The target, a bacterial BrnT family toxin: MKFDWDENKNQANFEKHGIYFQETIEVFKNNYFTWIDDRIDYGEVREITIGELKKNIIIILVHTNRLDIVRIISARKANKRERRKYYEY

The starting design, a 64-residue minibinder: QVKKIIVPDSEDTEFELYFYNASPEEIEAMYRLFLLYASQGVSSFSVHLKNGSSFEYRKVKKKQ

This is the structural model for those sequences.
């Protein structure tokens, strides 16, 4: 599994959410669940993944797949409701 | 170890379900997740477990 991202978005995500995109790769080594994000037409298919970054730290990751590359768009900590859903799966 | 299941949805659509390296118990649990989320209108969903088993489904047009 290969990853890329816009480096300016990576820096902005850290400033806003305290998470660098390179840290989020660890999510794919644990249990994770993915949906298509159909709330807004982005002009491309976007996916939402919920997964574990570190012990007891659950994140929401927005990304696209381009061929065999996962392009990371944003990452934030899951809220309390989202954490419950992750552990209920 | 891939198991594929086709589940009817409508006249023109069906769900394709794929189970990868999944035990019978995992398949049962994953199928229940399909039923839950498909009933809520979720057309595509996947589960990836640390043990390497996974499940995905998507709604597709039927082949004629």
């Amino acid at each position: 599994m290969k990853f890329d991202w816009d480096e300016n978005k990576n820096q902005a995500n850290f400033e806003k959410h305290g998470i660098y995109f390179q840290e989020t790769i660890e999510v794919f080594k644990n249990n994770y669940f993915t949906w298509i994000d159909d709330r807004i037409d982005y002009g491309e298919v976007r996916e939402i993944t919920i997964g574990e970054l570190k012990k007891n730290i659950i994140i929401i990751l927005v990304h696209t797949n381009r061929l065999d590359i996962v392009r990371i768009i944003s990452a934030r900590k899951a809220n309390k409701r989202e954490r419950r859903k992750y552990y209920e799966y | 170890q891939v198991k594929k299941i086709i589940v009817p949805d409508s006249e023109d659509t069906e769900f394709e379900l794929y189970f990868y390296n999944a035990s019978p118990e995992e398949i049962e649990a994953m199928y229940r997740l399909f039923l839950l989320y498909a009933s809520q209108g979720v057309s595509s969903f996947s589960v990836h477990l640390k043990n390497g088993s996974s499940f995905e489904y998507r709604k597709v047009k039927k082949k004629q």

The binder's third strand lies along a target strand, with backbone hydrogen bonds from binder Ser46 and His48 to target Thr34 and Tyr32. Its side chains meet the target's Asn31, Tyr32, Phe33, Trp35 and Ile36, while the binder's helix reaches target Tyr89. All structures and outcomes here come from computation, not experiment. Each variant is compared with its parent, the best design so far.

## Position 46

Is serine 46 to asparagine an upgrade over the parent? No, it is a predicted downgrade. Binder Ser46 pairs with target Thr34 through its backbone, and with asparagine there the complex cannot be modelled reliably. Asparagine is generally a poor strand former, which may unsettle the pairing.

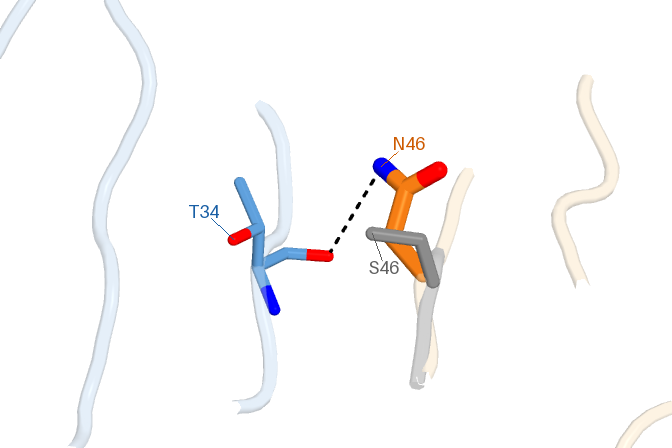
Serine 46 to asparagine, with the old side chain in gray, the new one in orange and target Thr34 in blue. Only one of the repeated predictions is pictured each time, with dashes for its possible hydrogen bonds; the description keeps to bonds found in a majority of the models.

## Position 45

Which direction does binding move with phenylalanine 45 to isoleucine? Downward, by prediction. In the parent, this strand residue rests against target Phe33 and Trp35, whereas the variant finds no dependable placement. A smaller, branched side chain probably cannot cover those two rings as phenylalanine does.

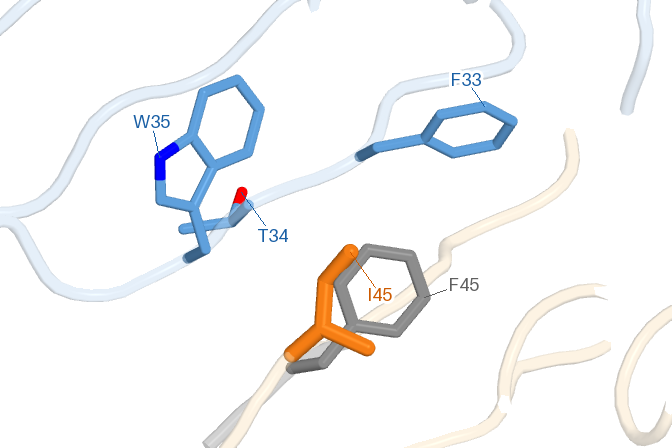
Phenylalanine 45 to isoleucine, beside target Phe33, Thr34 and Trp35.

## Positions 37, 44 and 45

What do tyrosine 37 to lysine, serine 44 to threonine and phenylalanine 45 to asparagine together do to affinity? They are predicted to reduce it. The original residues touch target Tyr89, Ile36 and the Phe33–Trp35 pair, respectively, but where their replacements sit is uncertain. Losing two aromatic rings is a plausible cause, though no single change can be blamed.

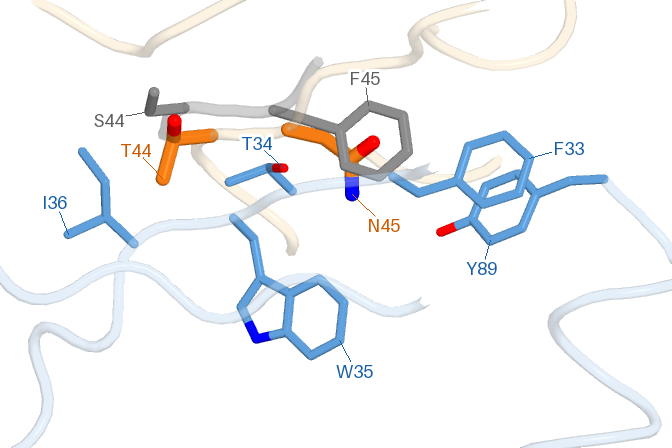
Phenylalanine 45 to asparagine and serine 44 to threonine, with target Phe33, Trp35, Ile36 and Tyr89.

## Position 44

What's the likely effect of serine 44 to leucine? Likely no real change in predicted binding. Either residue lies against target Ile36 from the start of the binder's third strand, and the extra hydrophobic bulk finds no new partner. The starting design remains the parent.

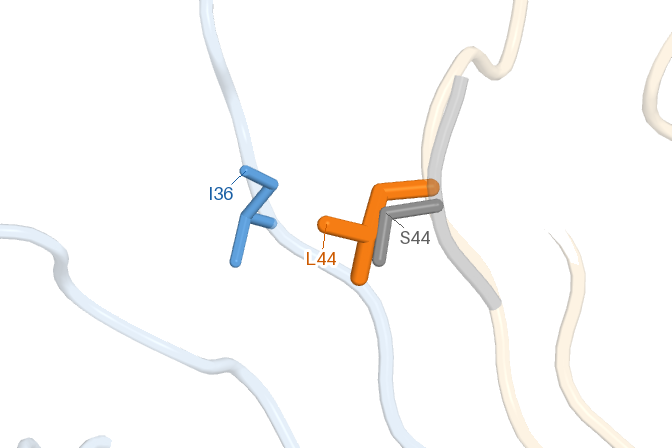
Serine 44 to leucine, next to target Ile36.

## Positions 40, 43 and 46

Is it harmful or helpful to change glutamine 40 to aspartate, serine 43 to lysine and serine 46 to valine? Very helpful, the prediction says, and this variant becomes the parent. Two positions that had no lasting contact now form salt bridges: Asp40, in the binder's helix, with target Arg81 and Lys85, and Lys43, in its loop, with target Asp38. Binder Val46 keeps the backbone bond to target Thr34.

Along the helix, binder Ala29, Leu33 and Leu36 gain contacts with target Tyr89, Phe33 and Lys85, respectively. Binder Tyr37 loses its hydrogen bond to target Tyr89, and binder Ser44 eases away from target Ile36. Matching charges may well drive the gain, but the three changes share the credit.

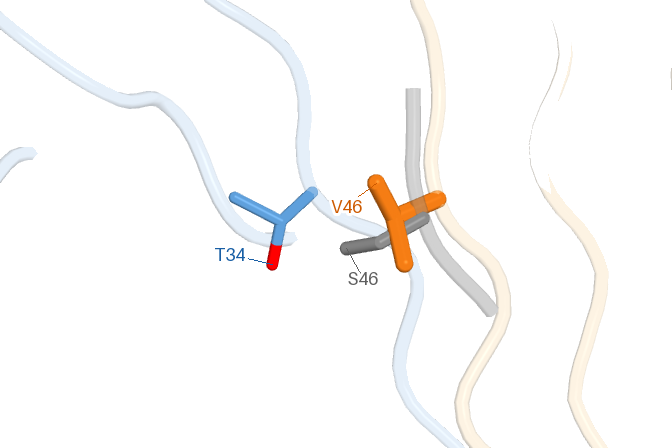
Serine 46 to valine, beside target Thr34.

## Position 37

Does tyrosine 37 to phenylalanine weaken or strengthen the binder's grip? It greatly weakens the predicted grip. In the parent, this helix residue nestles against target Phe33, Trp35 and Lys85, and without its hydroxyl no convincing complex emerges. The hydroxyl may have a polar role, but the parent's contacts do not explain so large a loss.

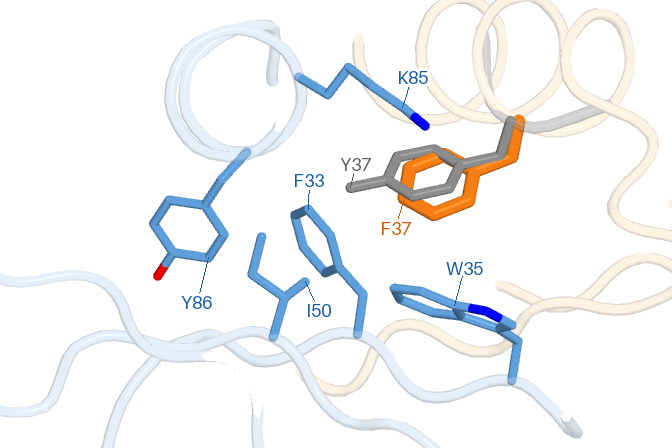
Tyrosine 37 to phenylalanine, overlaid on the parent's pose, among target Phe33, Trp35, Ile50, Lys85 and Tyr86.

## Position 44 again

Is serine 44 to valine an upgrade? Yes, it is a predicted upgrade, and it is carried forward. Binder Ser44 only grazes target Trp35 and Ile36, whereas valine sits against Ile36 and forms a backbone hydrogen bond with it. Valine branches close to the backbone and favors strands, which may extend the pairing. That could also explain why leucine brought nothing, although its parent was different.

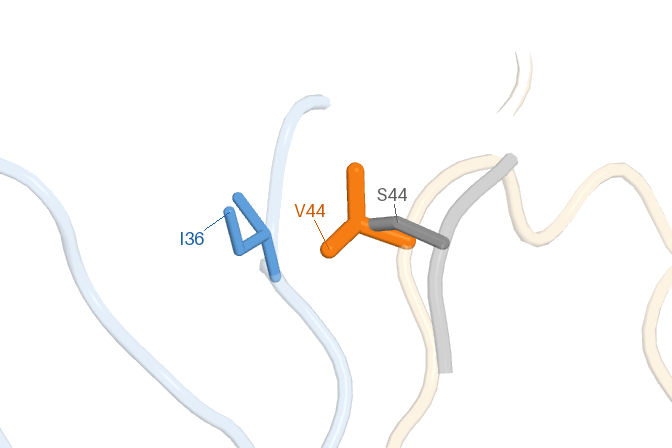
Serine 44 to valine, next to target Ile36.

## Positions 5, 36 and 46

Which way does binding move with isoleucine 5 to lysine, leucine 36 to phenylalanine and valine 46 to serine? Downward, as computed. Binder position 5, in the first strand, has no regular target contact either way, and position 46 keeps its backbone bond. Binder Phe36 meets target Lys85 but gives up leucine's contact with Glu88.

Binder Ala29 also leaves target Tyr89, and binder Tyr37 leaves target Phe33 and Trp35. The helix seems less well seated, though we cannot tell which change is responsible.

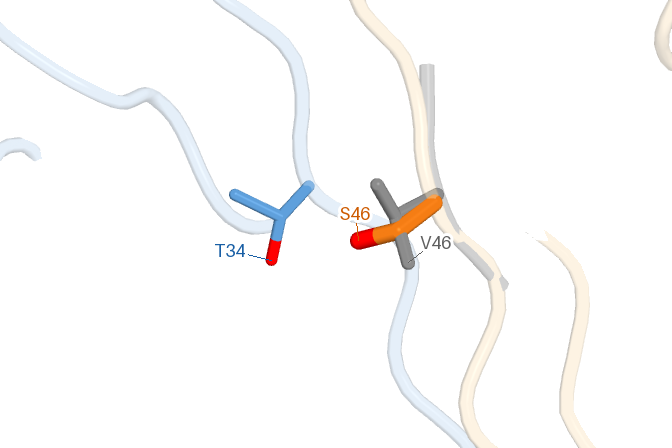
Valine 46 to serine, beside target Thr34.

## Positions 36, 40 and 42

What happens to affinity with leucine 36 to arginine, aspartate 40 to leucine and valine 42 to isoleucine? The predicted affinity falls sharply. Binder Arg36 gains a salt bridge to target Glu88, but Leu40 forfeits those to target Arg81 and Lys85. In the binder's loop, Ile42 merely brushes target Trp35, where valine rested against it.

Binder Tyr37 now hydrogen-bonds to and leans on target Tyr89, and binder Val46 gains packing against target Thr34. Meanwhile, binder Leu33 and Tyr37 lose target Phe33, and binder Ala29 loses Tyr89. The missing charge pairing is a reasonable suspect, but it is not tested alone.

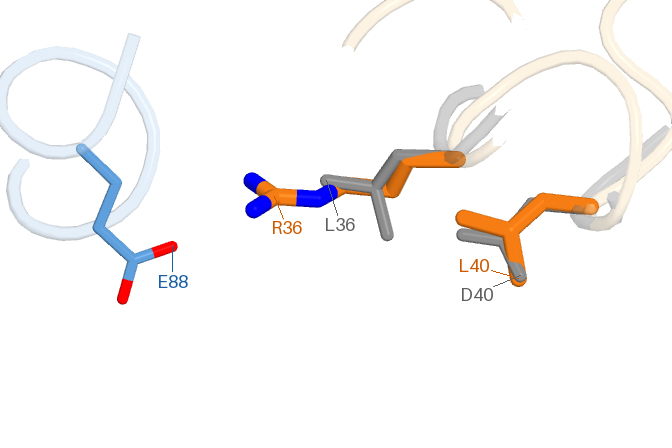
Leucine 36 to arginine and aspartate 40 to leucine, with target Glu88 and the parent overlaid on the variant's pose.

## Positions 45, 46 and 50

What should we expect from phenylalanine 45 to valine, valine 46 to leucine and lysine 50 to glutamine? Likely a large loss in computed binding. In the parent, these positions meet target Phe33 and Trp35, Thr34, and Asn30 and Asn31, respectively. The variant's arrangement is too uncertain to read. Removing the ring at 45 recalls the isoleucine result, though the other changes may contribute.

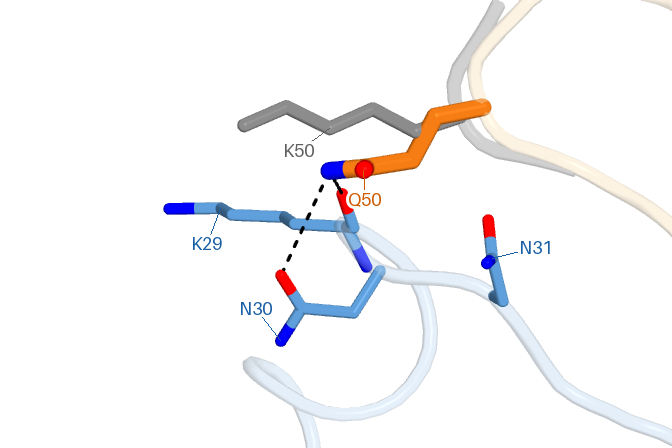
Lysine 50 to glutamine, near target Lys29, Asn30 and Asn31.

## Position 47

Is valine 47 to alanine harmful or helpful? Helpful, according to the prediction, so alanine joins the parent. This strand position touches target Phe33 before and after, so the contacts offer no clear explanation. Perhaps a lone methyl group fits more comfortably against the ring.

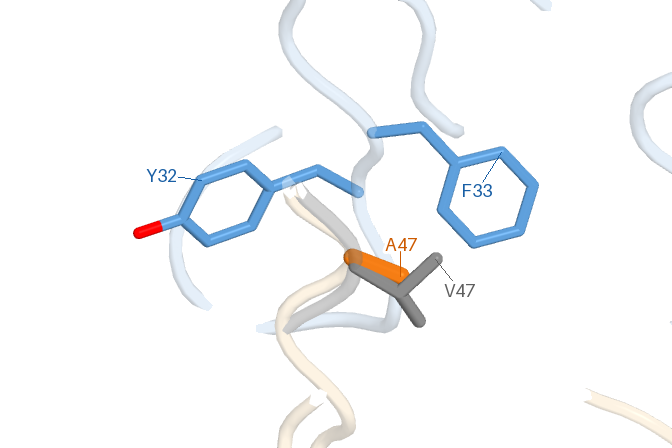
Valine 47 to alanine, with target Tyr32 and Phe33.

## Position 45 again

Would you say phenylalanine 45 to tyrosine weakens or strengthens the grip? It weakens the modelled grip considerably. The ring still meets target Phe33 and Trp35, but binder Tyr37 loses its contact with Phe33 while binder Leu49 gains one. The added hydroxyl may be hard to accommodate in this hydrophobic cluster.

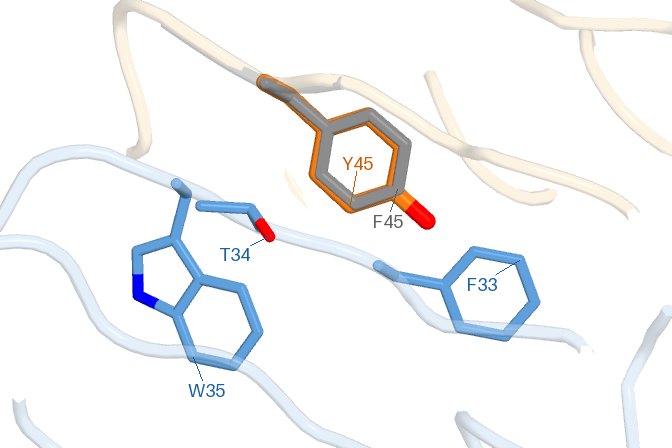
Phenylalanine 45 to tyrosine, beside target Phe33, Thr34 and Trp35.

## Position 49

Does leucine 49 to isoleucine improve on the parent? No, it is a large predicted downgrade. Binder Leu49, at the end of the third strand, touches both Asn31 and Tyr89 of the target, while the variant cannot be placed with any assurance. The two side chains are equal in size, so the position of the branch presumably matters.

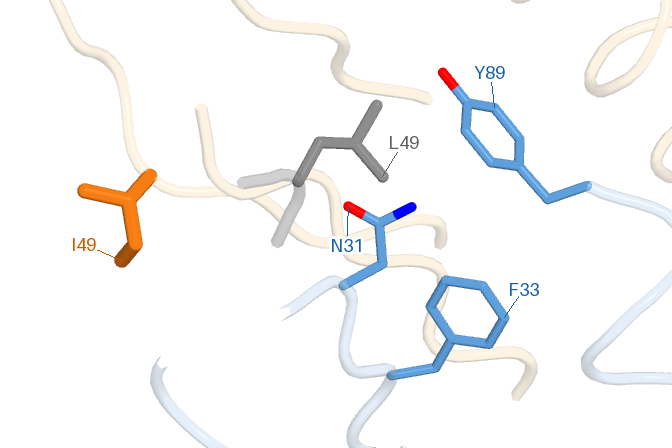
Leucine 49 to isoleucine, overlaid on the parent's pose, with target Asn31, Phe33 and Tyr89.

## Positions 30, 47 and 50

Where does binding go with methionine 30 to aspartate, alanine 47 to serine and lysine 50 to alanine? Downward, in the model. In the binder's helix, Asp30 loses methionine's faint contact with target Tyr89. Binder Ser47 still meets target Phe33, and binder Ala50 keeps both the contact with target Asn30 and the backbone bond to Asn31. Placing polar groups near aromatic rings may be the cost, but these changes are not separated.

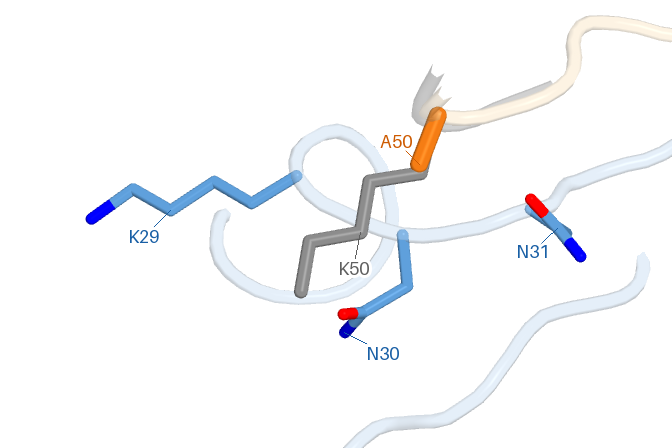
Lysine 50 to alanine, near target Lys29, Asn30 and Asn31.

## Position 49 again

What does leucine 49 to histidine do to affinity? It is expected to reduce it. Histidine reaches the same target residues, Asn31 and Tyr89, so no lost partner accounts for the drop. A flat, more polar ring probably suits this spot less well, consistent with the sensitivity to shape suggested by isoleucine.

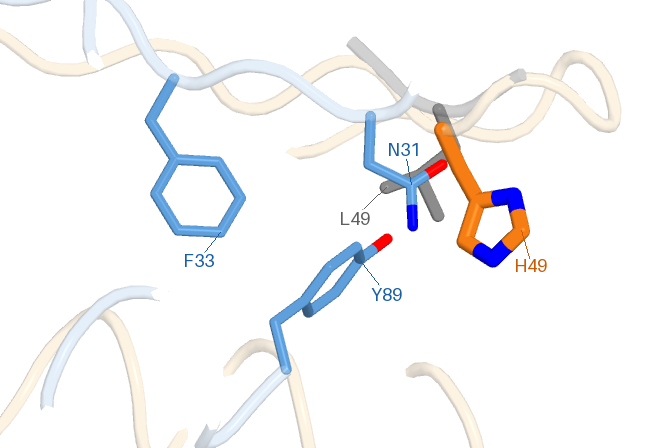
Leucine 49 to histidine, with target Asn31, Phe33 and Tyr89.

## Positions 29, 43 and 46

What's the likely effect of alanine 29 to serine, lysine 43 to serine and valine 46 to serine? Likely no real change in predicted binding, and the parent stays. Binder Ser29 still touches target Tyr89, and binder Ser46 still pairs with target Thr34. The salt bridge to target Asp38 disappears, as does binder Leu36's contact with target Lys85.

Undoing the changes at 43 and 46 with so little effect hints that binder Asp40 mattered most in that earlier trio, although no variant isolates it.

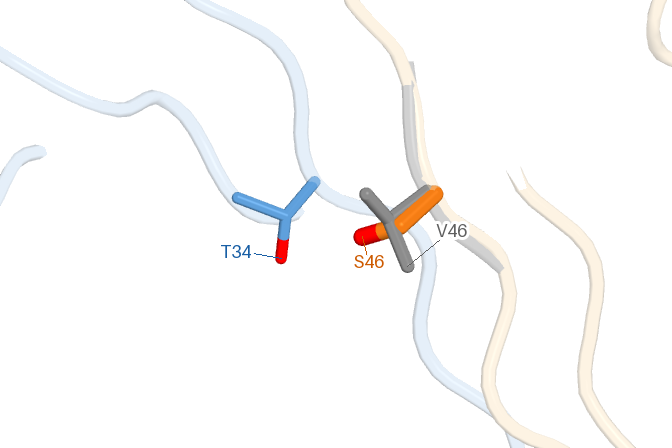
Valine 46 to serine, shown with target Thr34.

## What the target wants

The best design overall carries glutamine 40 to aspartate, serine 43 to lysine, serine 44 to valine, serine 46 to valine and valine 47 to alanine. It is predicted to bind far better than the start.

Its sequence: QVKKIIVPDSEDTEFELYFYNASPEEIEAMYRLFLLYASDGVKVFVAHLKNGSSFEYRKVKKKQ

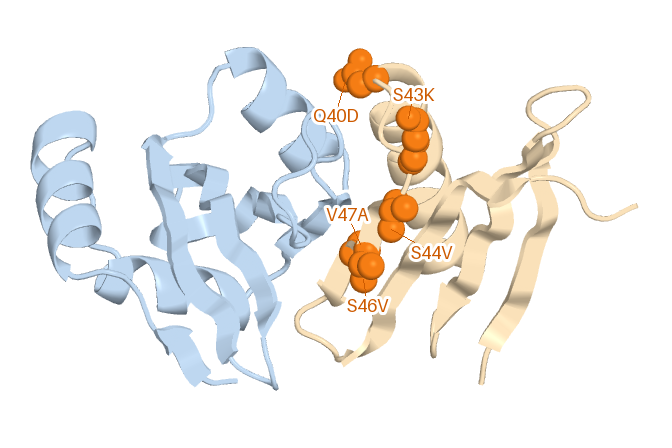
The final complex, with the target in pale blue, the binder in pale orange and the side chains that differ from the start as orange spheres.

The predictions favor a binder strand whose positions 44, 46 and 48 pair through the backbone with target Ile36, Thr34 and Tyr32. Valine suits 44, while 46 appears to accept valine or serine but not asparagine. Around target Phe33, Trp35 and Tyr89, they favor closely fitted binder side chains: tyrosine at 37, phenylalanine at 45, a small alanine at 47 and leucine at 49.

On evidence from combined changes only, they also favor an acidic residue at binder position 40, facing target Arg81 and Lys85, with leucine at 36 and valine at 42. The binder's lysine at 43 seems optional.

The predictions argue against adding polar groups at binder positions 45 and 49, and against assuming that similar residues are interchangeable. Removing the hydroxyl at 37, adding one at 45 or moving the branch at 49 each brings a large predicted loss.